User: The target is the energy transducer TonB: MMQARTLRRLLTIATMGAAALLAACSSAPPAPAPAKSPEPAVAVPAPRPGPAATPKNASAAADARAYRQDAAKHLYGLNKSRIYKGRMPPLLYAIGVLQVEVDGNGGVQNISWMRAPNHAPEVVAEIERTVRAAAPFPVPARMGKVVYTDTWLWHKSGRFQLDTLTEGQD

The starting design is a 66-residue minibinder: MSLREIVRRGADIFYEELGVSEEDYPQPSSWGEFLRAYRDYIESPQFDPEKFSRFIDRFLEFVQSQ

Predicted complex (target, then binder):
Amino acid sequence: MMQARTLRRLLTIATMGAAALLAACSSAPPAPAPAKSPEPAVAVPAPRPGPAATPKNASAAADARAYRQDAAKHLYGLNKSRIYKGRMPPLLYAIGVLQVEVDGNGGVQNISWMRAPNHAPEVVAEIERTVRAAAPFPVPARMGKVVYTDTWLWHKSGRFQLDTLTEGQD
Amino acid sequence: MSLREIVRRGADIFYEELGVSEEDYPQPSSWGEFLRAYRDYIESPQFDPEKFSRFIDRFLEFVQSQ
């Protein structure tokens, strides 16, 4: 059991080791936080719709499959110069399947890989950076929260395509 | 090698590694159809992360050897 006071005595070393294990996680707590996103949701008067507060970026999607279109378009709109134009092979460098947990304010709660392109850790890092920089995502207004899953097709030039917006290519 | 040939050969790898057939995953005739098959598989109850990873690894190895 970690006491706030005791933590100070174990300072540096404990932080490294304990971090890994403690998690057993132990404890406690009131159900994690879980419950409430402490800040952004509250700080943003999300409950009250106003023209400025109503997200122009809200998604009308009723399920995750429909939401995927809105999320992918959002990413493309913010990254226009980084989108690979044209047919991807043969210079396809990395393929990853990523899940992004989007909360009720469009914030990125979690990123997890269904398949990471392990041979390209720099691509892993860059995809995660790109996703976090795109927050807030379209608000999943009809679902409350959503897991956005897409396949990232990474070209050797450093540009990318998302499967969702590439599926109709001849 | 043409994109159509890459797609055709990629589909063979897809069927072999995922253990699926043309009955459920028709032979794709374009890059877009091939990517649609990916999505259909990922969203299917038969999705197996290890098989999918092997498929992707083999497909990338094939493409990069071109």

Where do they meet?

Advisor: All structures and binding changes here come from computation, not measurement. The binder's second and third helices cover a hydrophobic surface that includes TonB's I95, V97, M114 and L153, while its first helix reaches the target loop around P89. TonB's R65, R68, R115, D163 and E167 offer salt bridges.

User: Binder W31, in helix 2, rests against TonB's M88, P89, L92 and Q169. Would the W31T mutant be preferred over the starting design?

Advisor: No, the starting design is predicted to bind far better and remains the parent sequence. The mutant has no reliable placement, probably because threonine cannot fill the space left by the large indole ring.

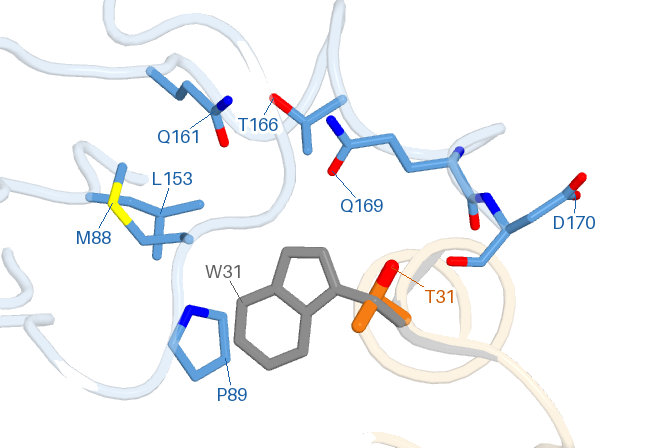
W31T overlaid on the earlier pose, with the old side chain gray, the new one orange and target residues, including M88, P89 and Q169, blue. Each close-up shows one of several predicted models, with close polar atoms joined by dashes; the text follows the consensus of the predictions, so the two can differ.

User: Binder G32 shares a backbone hydrogen bond with TonB's Q169. Is G32R a favourable substitution?

Advisor: It is predicted to be neutral and is not kept. The arginine bonds to the backbone of target T166 instead, so one interaction may simply replace another.

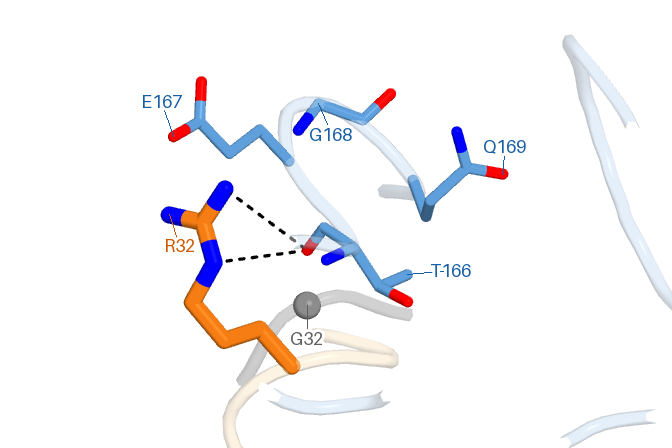
G32R beside target T166, E167, G168 and Q169.

User: Binder L35 touches TonB's L153 and T166, while binder F47 and F59 touch target M114 and I95, respectively. Evaluate L35A+F47Y+F59Y: better, worse or equivalent?

Advisor: A far worse binder by prediction, with no dependable pose. Alanine removes hydrophobic bulk and the tyrosines add hydroxyls that may be costly to bury, but their effects cannot be separated.

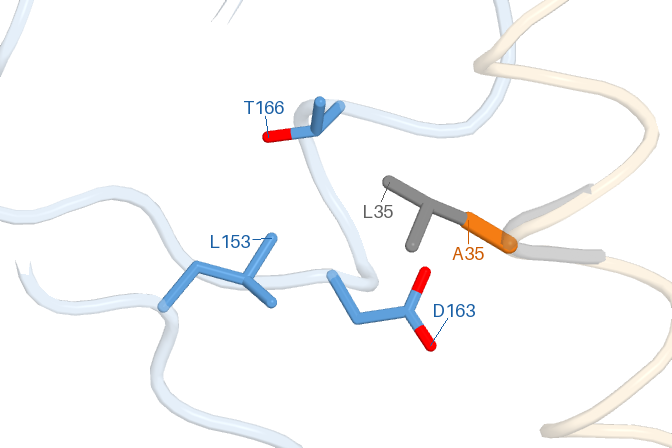
L35A overlaid on the earlier pose, near target L153, D163 and T166.

User: Binder S53, in helix 3, has a backbone hydrogen bond to TonB's R115. Would S53E be preferred over the parent sequence?

Advisor: No, the parent is expected to bind better. An acid near arginine looks attractive, but the mutant cannot be placed with confidence, so its contacts offer no explanation.

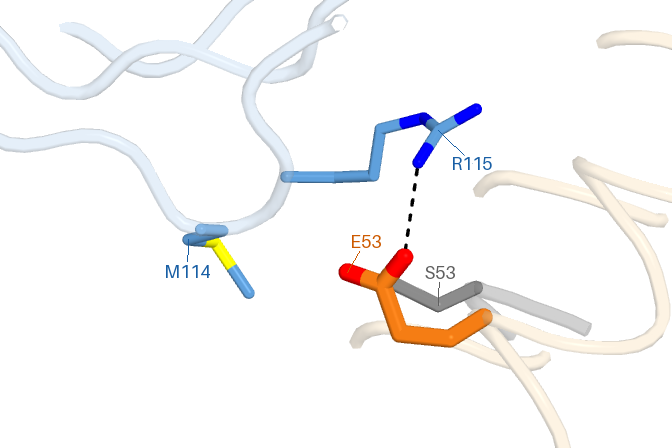
S53E beside target M114 and R115.

User: Is W31Y+D40W+L60M favourable? Binder W31 lies against TonB's P89 loop, binder D40 pairs with target R65, and binder L60 touches target L92 and I95.

Advisor: No, it is computed to be strongly unfavourable, and no clear binding arrangement emerges. A smaller ring, a lost charge and a more flexible hydrophobic side chain could each contribute.

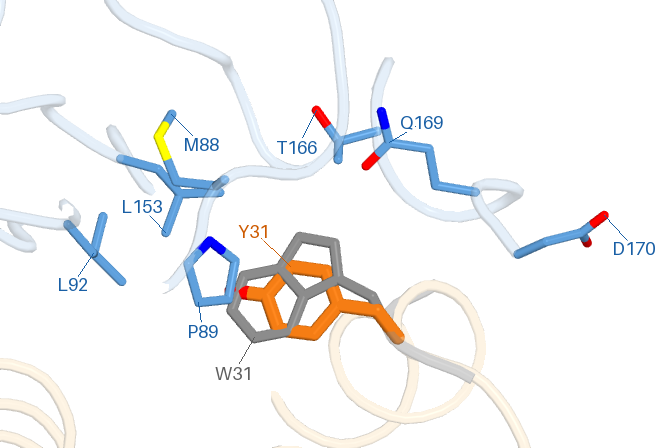
W31Y overlaid on the earlier pose, near target M88, P89 and L92.

User: Evaluate S53N, again replacing the serine that bonds to TonB's R115: better, worse or equivalent?

Advisor: Equivalent in the predictions, so serine stays. Asparagine leans against target R115, and binder Y38 gains contact with target T151. These contacts may just offset the lost hydrogen bond.

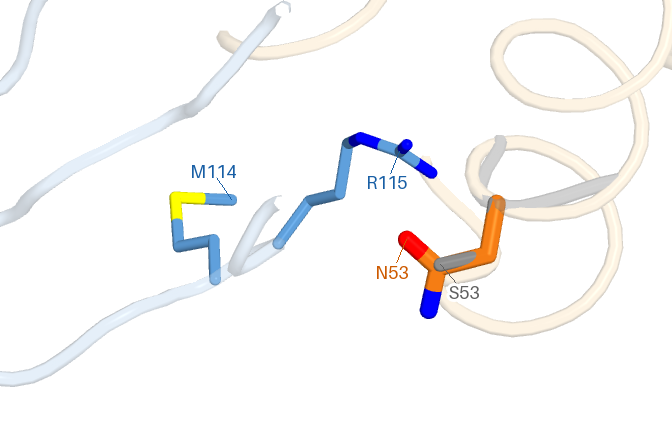
S53N near target M114 and R115, with the old binder overlaid on the new pose.

User: Binder Y38, in helix 2, only grazes TonB's I95 and D163. Would Y38L be preferred?

Advisor: Yes, it is predicted to bind far better and becomes the parent sequence. Leucine makes no persistent target contact, and binder R39 stops packing against target R68, so the contacts do not readily explain the gain. Perhaps leucine favours the helix, or removing a bulky ring lets its neighbours settle better.

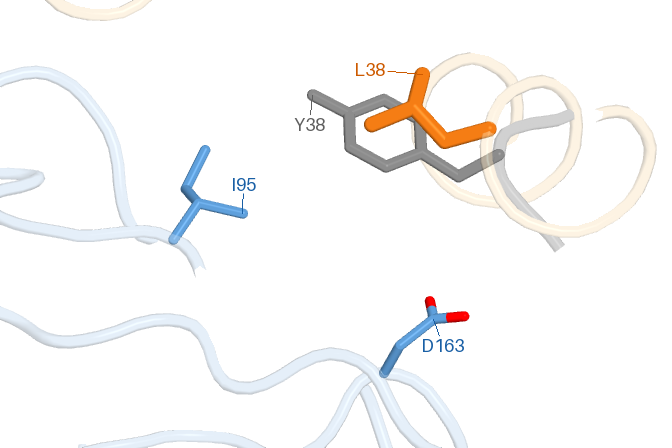
Y38L near target I95 and D163.

User: Binder Q27, in a loop, and A37, in helix 2, have no lasting contact with TonB. Is Q27L+A37M favourable?

Advisor: Yes, the predictions favour it, and both substitutions join Y38L in the parent sequence. Neither new side chain holds on to the target. The benefit may be indirect, through the binder's own packing, and cannot be assigned to either alone.

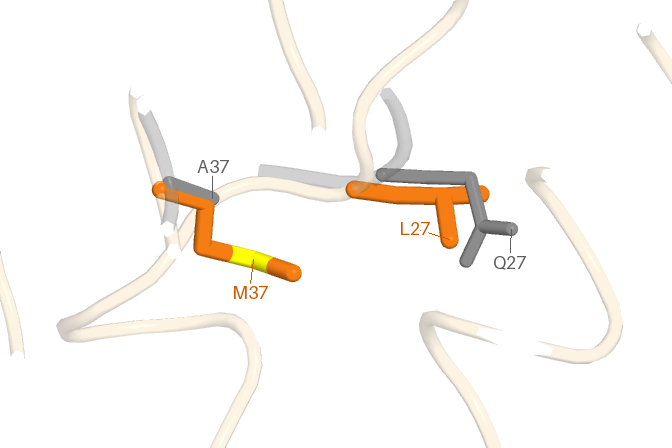
Q27L+A37M, with no target residue close enough to draw.

User: In this parent, binder D40 no longer has a steady partner on TonB. Is D40E better, worse or equivalent?

Advisor: Equivalent in modelled binding, and it is not kept. Glutamate finds no partner either, which probably explains the indifference. Elsewhere, binder V63 loses contact with target P90.

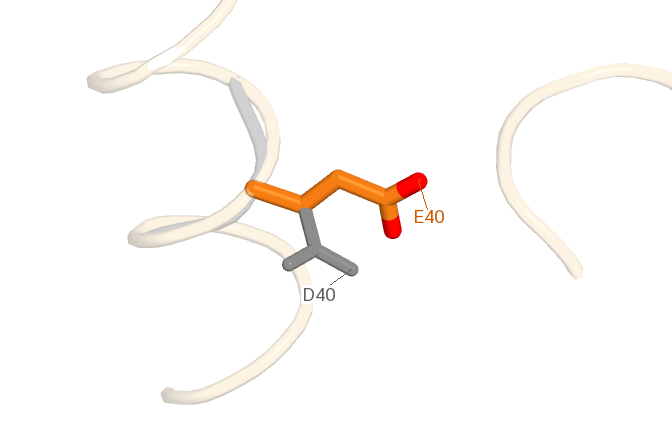
D40E with the old binder overlaid on the new pose and no target residue near enough to draw.

User: Binder S30 touches TonB's D170, binder I42 sits against target V97 and M114, and binder Q64 hydrogen-bonds to the target backbone at L92 and Y93. Would S30V+I42L+Q64M be preferred?

Advisor: No, the parent sequence is predicted to bind far better, and the mutant's position is uncertain. Valine and methionine give up polar groups, while leucine branches differently from isoleucine. Any of these might spoil the fit.

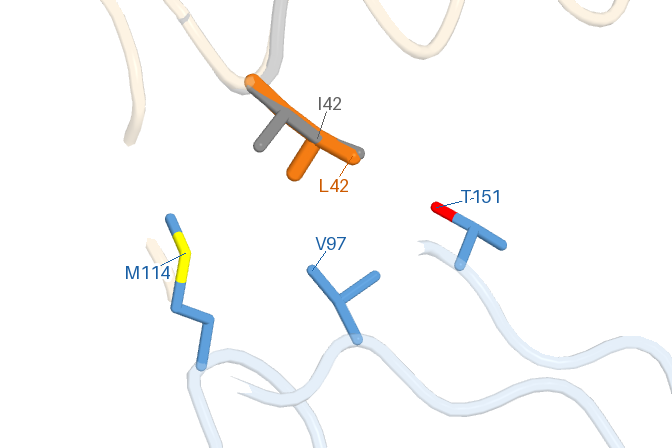
I42L overlaid on the earlier pose, near target V97, M114 and T151.

User: Is W31R+F52M+Q64E favourable? Binder W31 now touches TonB's P89 and L92, binder F52 touches target V97 and R115, and binder Q64 bonds to the target backbone.

Advisor: No, the prediction is strongly unfavourable, without a trustworthy pose. Possible causes include putting charge against a hydrophobic loop, removing aromatic packing and losing glutamine's hydrogen-bond donor.

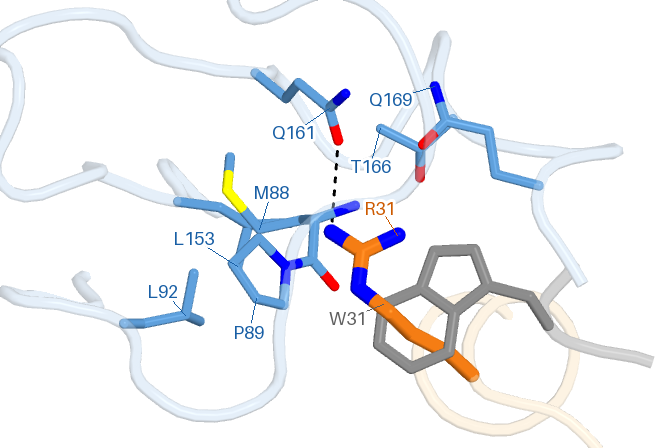
W31R near target M88, P89, L92 and L153.

User: Binder I56, in helix 3, nestles against TonB's I95 and R115. Evaluate I56E.

Advisor: A far worse binder by prediction, with no settled placement. Although target R115 is nearby, burying a carboxylate beside target I95 probably costs more than a salt bridge could repay.

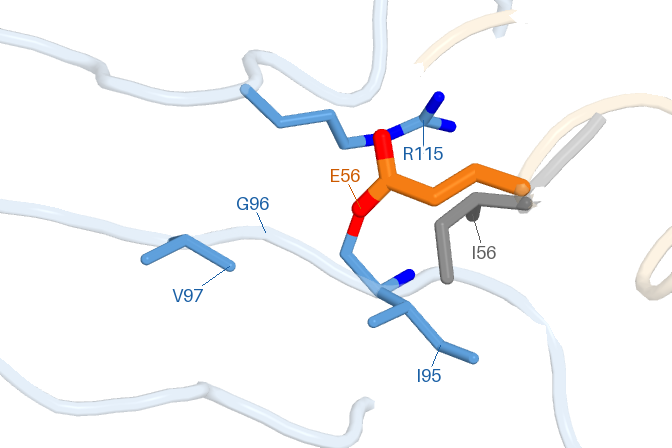
I56E overlaid on the earlier pose, near target I95, V97 and R115.

User: Would W31S, replacing the tryptophan against TonB's P89 and L92, be preferred over the parent sequence?

Advisor: No, the parent is expected to bind far better. Serine touches target M88, while binder L3 and I6 both lose target P89. Together with W31T, this suggests that the large ring supplies packing and helps hold the target loop against helix 1.

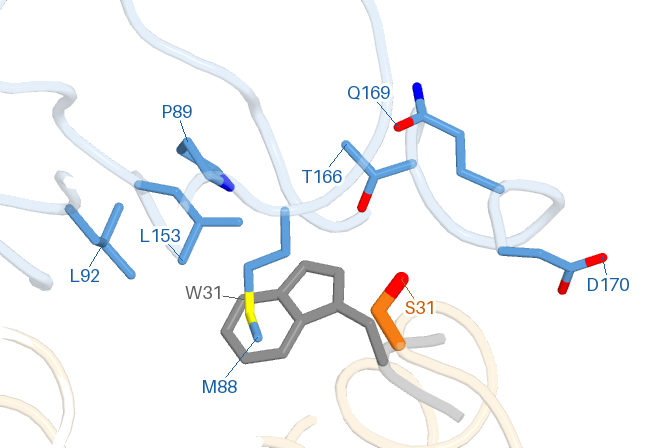
W31S near target M88, P89 and L92.

User: Binder L3 contacts TonB's R87 and P89, and binder E43 forms a salt bridge with target R68. Is L3V+E43R favourable?

Advisor: No, it is computed to be strongly unfavourable. Valine only brushes target R87, and the new arginine lies against the like-charged target R68, although binder R39 is no longer close to that charge. Repulsion and reduced loop packing are both plausible causes.

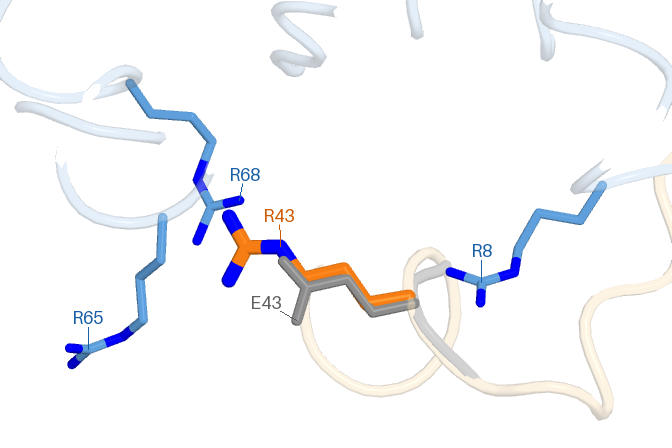
E43R near target R8, R65 and R68.

User: Binder F59 rests on TonB's I95, and binder Q64 bonds to the backbone of target L92 and Y93. Evaluate F59Y+Q64F.

Advisor: Predicted binding is far worse. Tyrosine keeps the contact with target I95, while phenylalanine meets target Y93 without the hydrogen bonds. Binder V63 gains target L91, but binder L3 and I6 lose target P89, and binder G32 loses its bond to target Q169. The interface seems to shift, though neither substitution can be blamed alone.

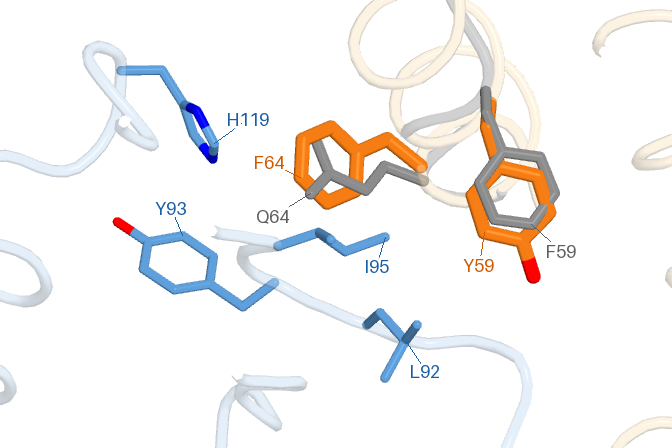
F59Y+Q64F near target L92, Y93, I95 and H119.

User: Binder D40 and the loop residue P45 lack stable target contacts, while binder S53 has its backbone bond to TonB's R115. Would D40E+P45G+S53D be preferred?

Advisor: Yes, it is predicted to bind better, and all three substitutions are kept. Binder D53 forms a salt bridge with target R115, binder E40 and G45 have no steady partners, and binder V63 moves from target P90 to P89. The bridge is a plausible contributor, since D40E alone is neutral, but S53D is not isolated from the other changes. Because S53E is worse in an earlier parent, side-chain length may matter as well as charge.

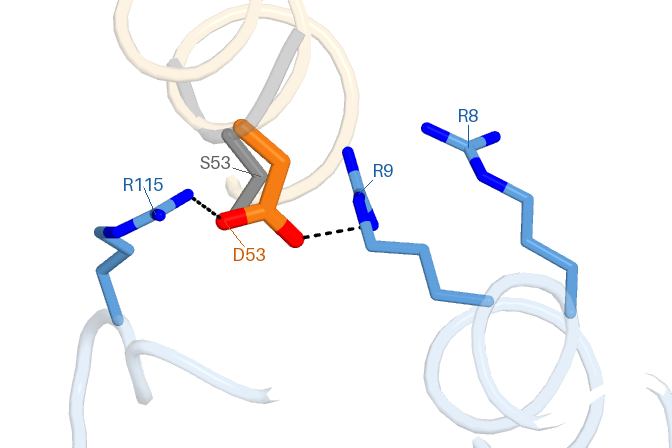
S53D near target R8, R9 and R115.

User: Which design is best overall?

Advisor: The one carrying Q27L+A37M+Y38L+D40E+P45G+S53D: MSLREIVRRGADIFYEELGVSEEDYPLPSSWGEFLRMLREYIESGQFDPEKFDRFIDRFLEFVQSQ

It is predicted to bind far better than the start, and its interface is modelled with confidence.

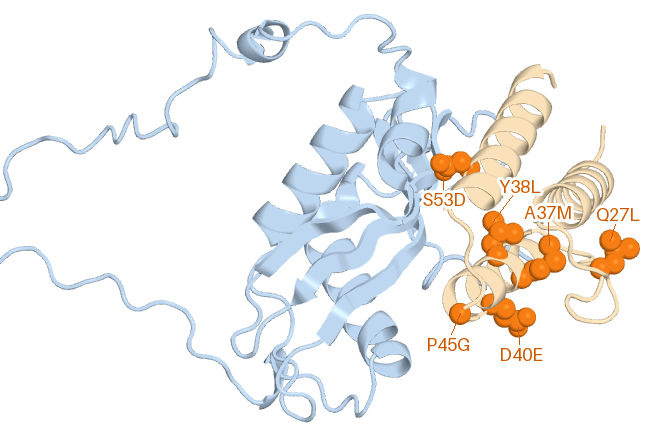
The final complex, with the target pale blue, the binder pale orange and side chains that differ from the start as orange spheres.

User: What does this target want from a binder?

Advisor: The predictions favour tryptophan at binder position 31 against TonB's M88, P89 and L92, with binder L3, I6 and V63 also covering target P89. Hydrophobic side chains carry the centre: binder L35 on target L153, binder I42, F47 and F52 around target V97 and M114, and binder I56, F59 and L60 on target I95.

Around that centre, they favour complementary polar groups: binder R39 facing target D163 and E167, binder E43 facing target R65 and R68, binder D53 and D57 facing target R115, and binder Q64 bonding to the target backbone. Positions with little direct contact matter too, with leucine much preferred to tyrosine at binder position 38.

The clearest things to avoid are a small polar residue at binder position 31 and glutamate at 56 or, less severely, 53. Reversing the charge at 43 or replacing the amide at 64 also looks risky, though those predictions come only from mutants with several substitutions.